# Shaping a minibinder against a BLUF domain-containing protein

A tyrosine projects from a helix of the target, a BLUF domain-containing protein from Flavobacteriaceae, offering a binder both an aromatic ring and a hydroxyl group. Around it lie hydrophobic side chains, charged groups and polar loops.

Target sequence: MYSIIYRSVAVPNFSKFDIYQMLSKARSFNNDNDITGCLLYHNNEFVQLLEGEKEKINSLFDNIKKDKRHEKIQTLDEMEISERIFIDWDMAYHDFSDNTSVPHEKMRQIDAIFDKSSAFTKPSRLSMDFFKNVNQILFKKS

Starting minibinder, 71 residues: MSEKERYTERMLKVVKEKFGIEVSREDMEEVVKEMREYPVFYPRNELEWYFQAEVVLELAEKIRKEREEKQ

That tyrosine is the target's Y20. In the starting model, the binder surrounds it with M35 from helix 2, F41 from the following loop, and F51, Q52 and V55 from helix 3.

Each round makes one substitution in the incumbent, the best design so far, and compares the two. All structures and outcomes come from computational prediction of the complex, and none is a measurement.

## 1. M35S

Predicted binding is sharply reduced by M35S. The methionine on binder helix 2 rests against target Y20, and with serine the complex can no longer be modelled with confidence. A short polar side chain probably leaves the ring poorly covered. M35 stays.

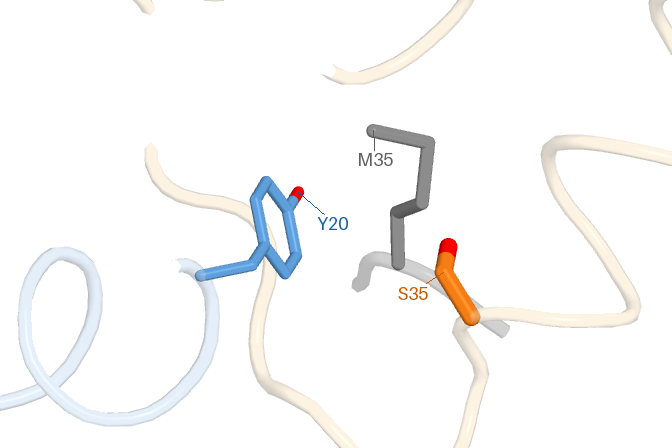
M35S beside target Y20, with the old side chain in gray, the new one in orange and the target residue in blue. Only one of the repeated predictions is pictured each time, with dashes for its possible hydrogen bonds; the text counts only contacts that most of the models share.

## 2. Y50H

The calculation favors Y50H, on binder helix 3. Tyrosine lies against target S101; histidine keeps that contact and adds a hydrogen bond to target T100. Either the new bond or the smaller ring could suit this polar loop. The variant becomes the incumbent.

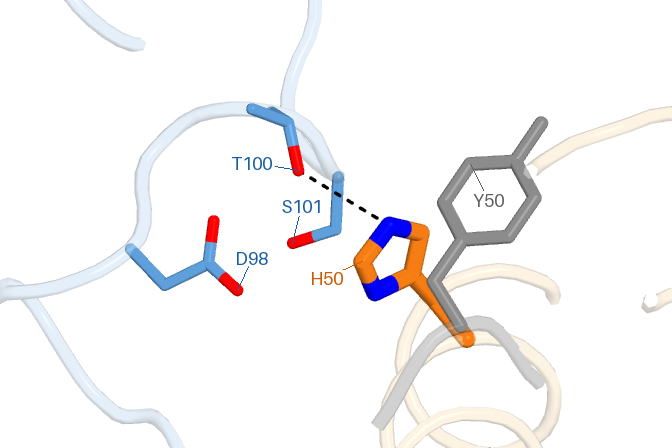
Y50H with target residues D98, T100 and S101.

## 3. E58R

With E58R, predicted binding is greatly reduced. The helix 3 glutamate hydrogen-bonds to target S15 and the backbone of K16 and F17, while the arginine variant has no reliable placement. Backbone NH groups at the start of a helix welcome a carboxylate, a role that positively charged arginine is unlikely to fill. E58 is kept.

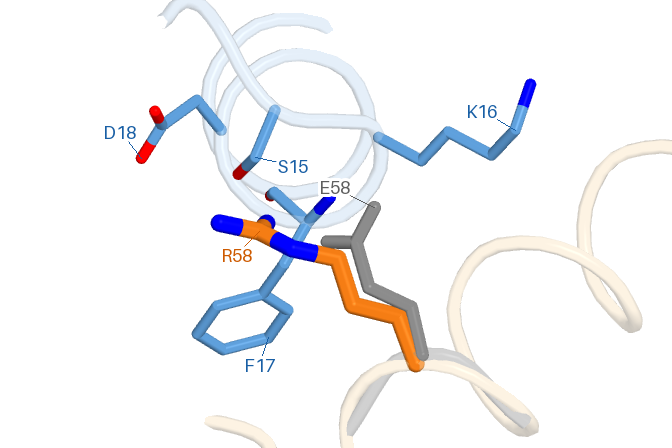
E58R laid onto the incumbent's pose, near target S15, K16 and F17.

## 4. M35W

M35W is strongly disfavored by the calculation. Tryptophan retains the contact with target Y20 and reaches F17 as well, so the contacts alone do not explain the drop. Taken with the serine result, it suggests a space suited to a flexible, medium-sized hydrophobic chain. Methionine remains.

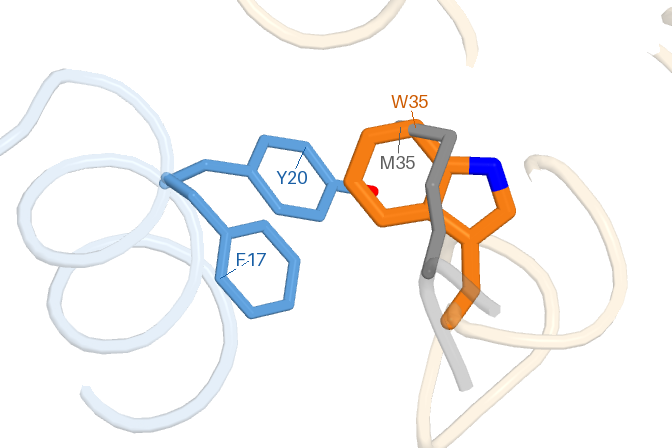
M35W beside target F17 and Y20.

## 5. H50L

Predicted binding is essentially unchanged by H50L. Leucine gives up histidine's contacts with target T100 and S101 and forms no lasting ones of its own. The T100 hydrogen bond therefore seems to matter little, and the gain in round 2 may owe more to removing tyrosine. The incumbent keeps H50.

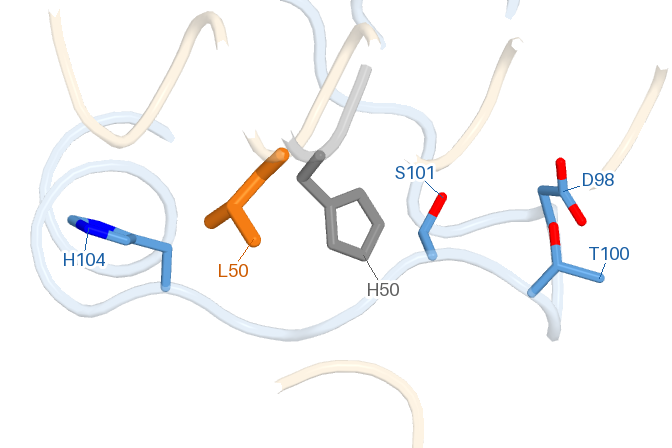
H50L with target D98, T100, S101 and H104.

## 6. N45E

N45E, in the binder loop, brings a large reduction in predicted binding. Asparagine only grazes target W89, whereas glutamate presses against it, and binder H50 loses its bond to target T100. Since that bond appears dispensable, the cost may lie in placing a charge beside the indole or in disturbing the loop. N45 stays.

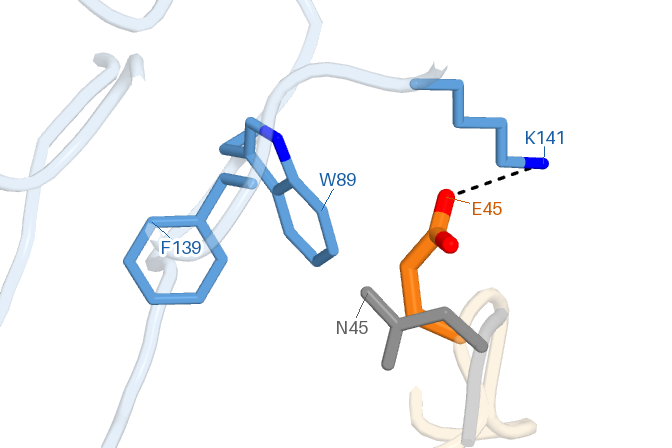
N45E near target W89, F139 and K141.

## 7. E37L

The calculation strongly disfavors E37L. This glutamate on binder helix 2 has no persistent partner on the target, yet the leucine variant cannot be placed with confidence. No lost contact of the glutamate accounts for this, and the incumbent stands.

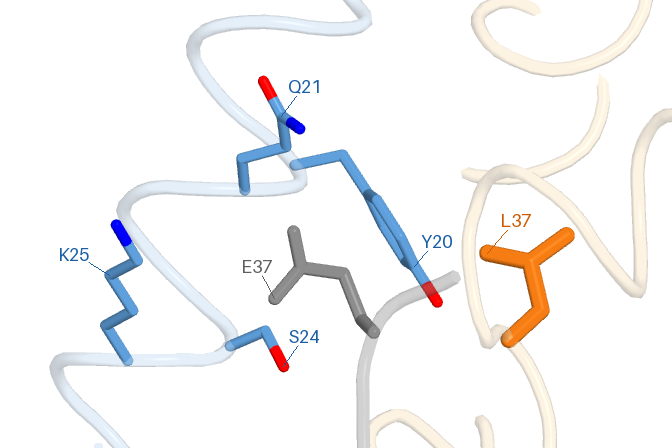
E37L superimposed on the incumbent's pose, with target Y20, Q21, S24 and K25.

## 8. E37V

Predicted binding is also much reduced with E37V. Valine gains a contact with target Y20, but the backbone of binder P39 loses its hydrogen bond to target S24. A residue branched at its beta carbon may shift the end of the helix and the loop beyond it. The substitution is dropped.

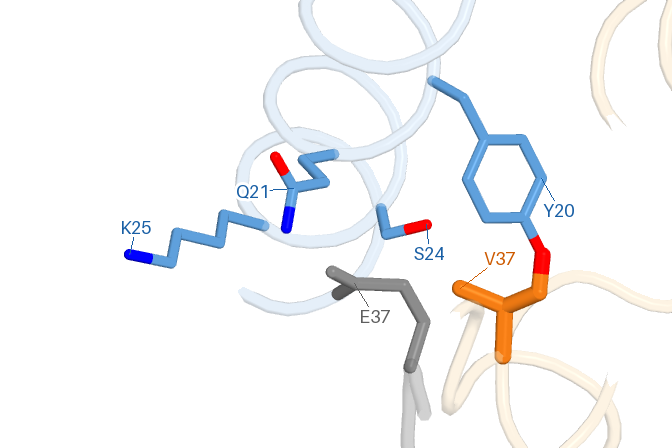
E37V near target Y20, Q21, S24 and K25.

## 9. E37Y

E37Y is heavily disfavored by the calculation. With tyrosine in place of the glutamate, the binder's position on the target becomes uncertain. Uncharged side chains of quite different shapes have now fared poorly here, which hints that charge or high polarity matters. E37 remains.

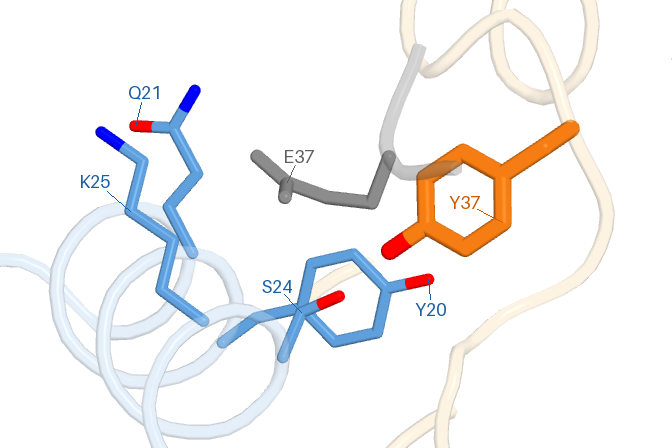
E37Y laid onto the incumbent's pose, beside target Y20, Q21, S24 and K25.

## 10. F51M

F51M reduces predicted binding by a wide margin. From helix 3, the phenylalanine nestles among target I19, Y20, L23 and Y93; with methionine, no dependable arrangement emerges. This hydrophobic patch seems to need a broad, rigid ring that a flexible chain cannot imitate. F51 is retained.

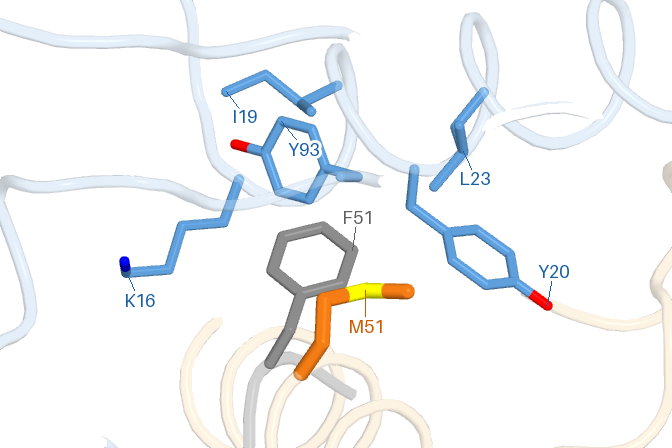
F51M among target I19, Y20, L23 and Y93.

## 11. L59F

The calculation disfavors L59F. Both side chains reach target F17 from helix 3, but the variant loses the hydrogen bond between the binder's P39 backbone and target S24. The larger ring may nudge the whole binder, with effects felt across the interface. Leucine stays.

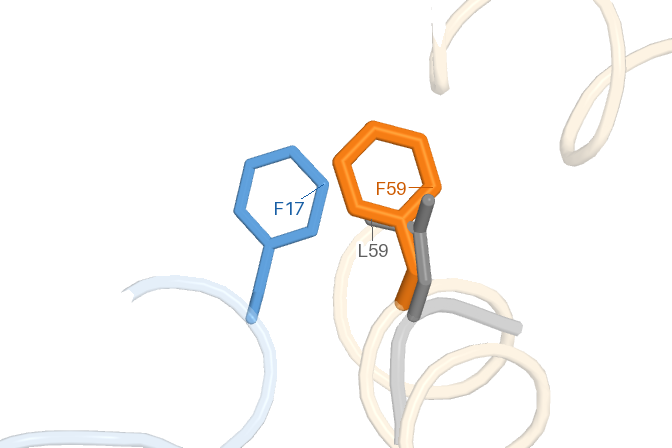
L59F beside target F17.

## 12. V55I

Predicted binding is steeply reduced by V55I. Valine, on helix 3, fits against target K16, F17 and Y20, and the isoleucine variant yields no trustworthy model of the complex. The two differ by a single methylene group, so the space is probably very tight. V55 is kept.

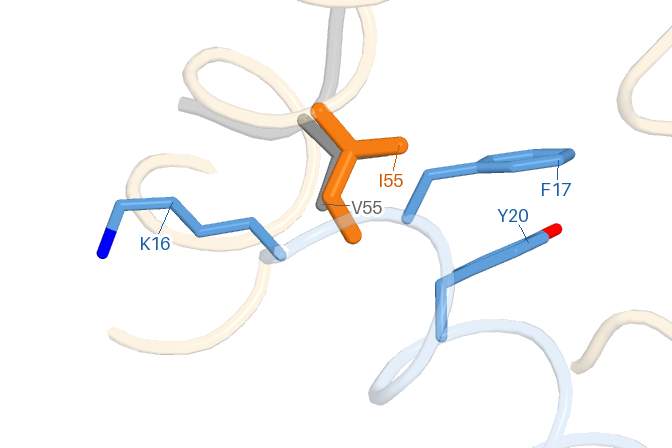
V55I with target K16, F17 and Y20.

## 13. F51L

F51L is strongly disfavored by the calculation. The ring's packing against target I19, Y20, L23 and Y93 gives way to an uncertain placement of the binder. Leucine, like methionine, is hydrophobic, so the missing property is likely aromatic shape or size. The incumbent holds.

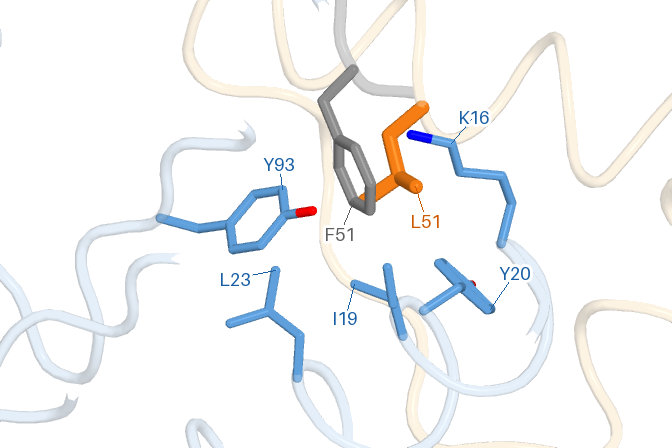
F51L among target I19, Y20, L23 and Y93.

## 14. E37D

E37D leaves predicted binding about the same. Neither acid makes a lasting contact with the target, yet aspartate is tolerated where leucine, valine and tyrosine are not. Negative charge is the likely common factor, perhaps acting at a distance or keeping this part of the helix facing solvent. With no gain, E37 stays.

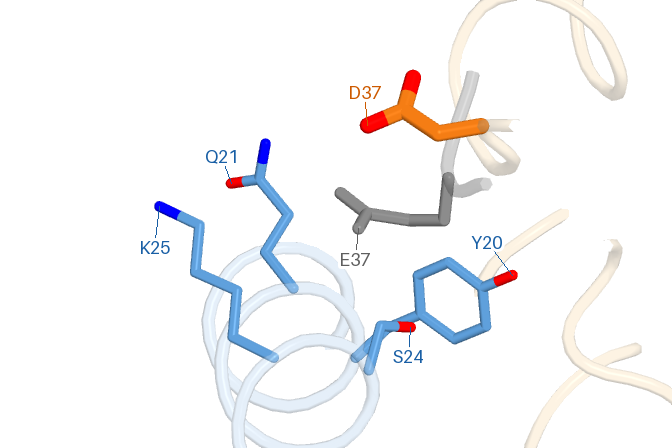
E37D near target Y20, Q21, S24 and K25.

## 15. N45F

With N45F, predicted binding is reduced. Phenylalanine turns a glancing contact with target W89 into fuller packing, and binder H50 again loses its bond to target T100. An acid and an aromatic ring both add contact here and both fare worse, suggesting that the small asparagine better suits the loop's shape. It is retained.

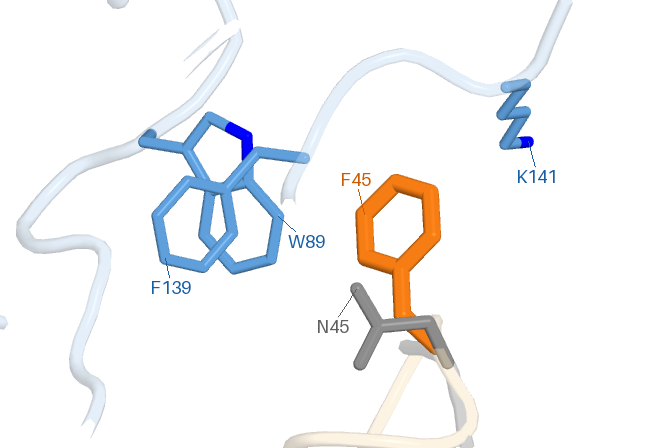
N45F near target W89, F139 and K141.

## 16. F41N

Predicted binding is improved by F41N. The loop phenylalanine lies across target Y20, L23, S24 and R27. Asparagine still touches Y20, L23 and S24, and it hydrogen-bonds to R27 and the Y20 backbone. A small amide apparently matches this partly polar stretch of helix better than a large ring.

Nearby, the backbone of binder Y38 gains a hydrogen bond to target Y20, while the bonds from binder P39 to target S24 and from binder H50 to target T100 disappear. The new incumbent carries Y50H+F41N.

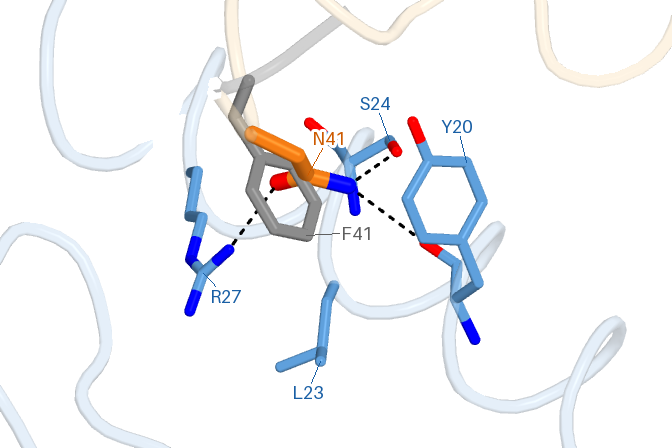
F41N with target Y20, L23, S24 and R27.

## 17. V55N

The calculation heavily disfavors V55N. Valine's fit against target K16, F17 and Y20 is replaced by a poorly defined complex. Asparagine is similar in size, but its amide would probably be shielded from water without finding a partner among these rings. V55 remains.

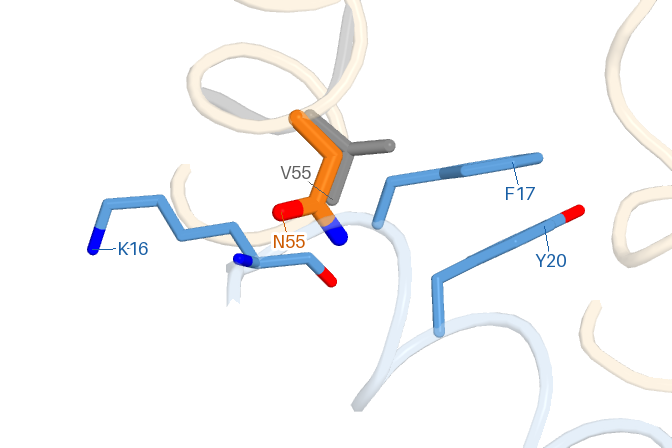
V55N superimposed on the incumbent's pose, with target K16, F17 and Y20.

## 18. E54F

E54F greatly reduces predicted binding. The helix 3 glutamate lies along target K16, though it is also near the like-charged target D98. Phenylalanine would remove that repulsion, yet the variant finds no convincing position. Attraction to the lysine plausibly outweighs the cost of the neighboring acid. E54 is kept.

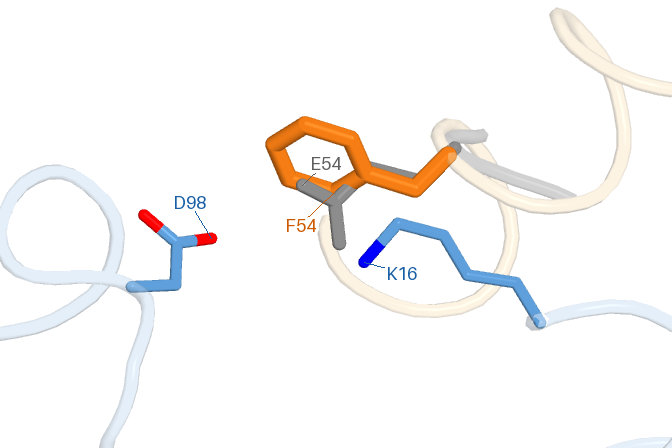
E54F laid onto the incumbent's pose, near target K16 and D98.

## 19. Y38H

Y38H, in the binder loop, is favored by the calculation. Tyrosine engages target Y20 through its backbone, whereas histidine settles against target Y20, Q21 and S24 and hydrogen-bonds to S24. Elsewhere, binder R44 gains a salt bridge with target D90, and binder E37 loses a contact it has picked up with target S24. The compact polar ring may let the loop sit more snugly. This substitution is carried forward.

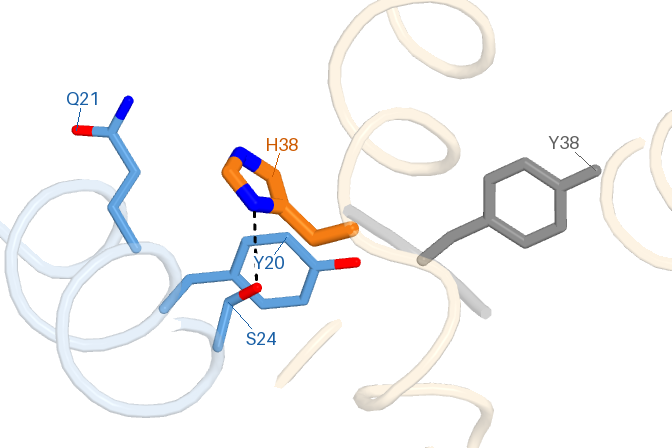
Y38H beside target Y20, Q21 and S24.

## The resulting design

The best design of the series is Y38H+F41N+Y50H, whose predicted binding is greatly improved over the start and whose interface is modelled with confidence.

Final sequence: MSEKERYTERMLKVVKEKFGIEVSREDMEEVVKEMREHPVNYPRNELEWHFQAEVVLELAEKIRKEREEKQ

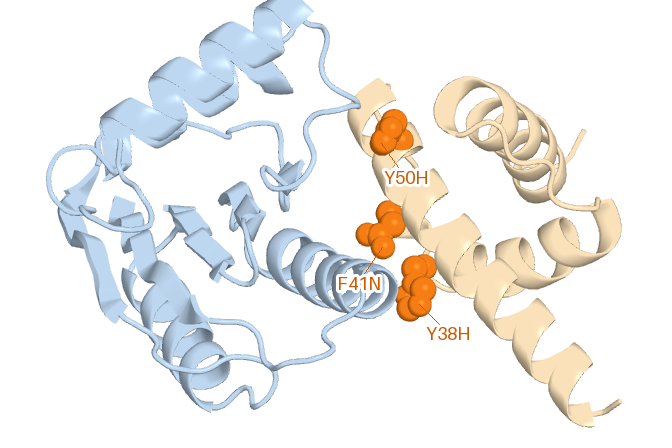
The whole final complex, with the target in pale blue, the binder in pale orange and the side chains from Y38H+F41N+Y50H as orange spheres.

## What this target wants from a binder

The predictions favor a closely fitted hydrophobic core around target Y20 and F17. On the binder, that means a flexible methionine at 35, an aromatic ring at 51, a small nonpolar valine at 55 and leucine at 59. Extra bulk at 35, 55 or 59 is disfavored, as are small polar residues at 35 or 55 and nonaromatic replacements at 51.

In the binder loop, the calculation prefers compact side chains that can form hydrogen bonds: histidine at 38 facing target S24, and asparagine at 41 facing target R27 and the helix backbone. It also prefers asparagine at 45 to the larger residues tried. At 50, on helix 3, histidine and leucine do about equally well, and histidine is favored over tyrosine.

Charged groups frame the core. The predictions favor glutamate at binder 58, meeting the start of the target helix, and at 54, beside target K16. They also favor an acid at 37, even without a lasting contact. In the final model, binder E48 pairs with target R27 and binder R44 with target D90, although no round tests those positions.

Contact for its own sake is best avoided. M35W, E37V, N45E and N45F all touch more of the target, and all reduce predicted binding.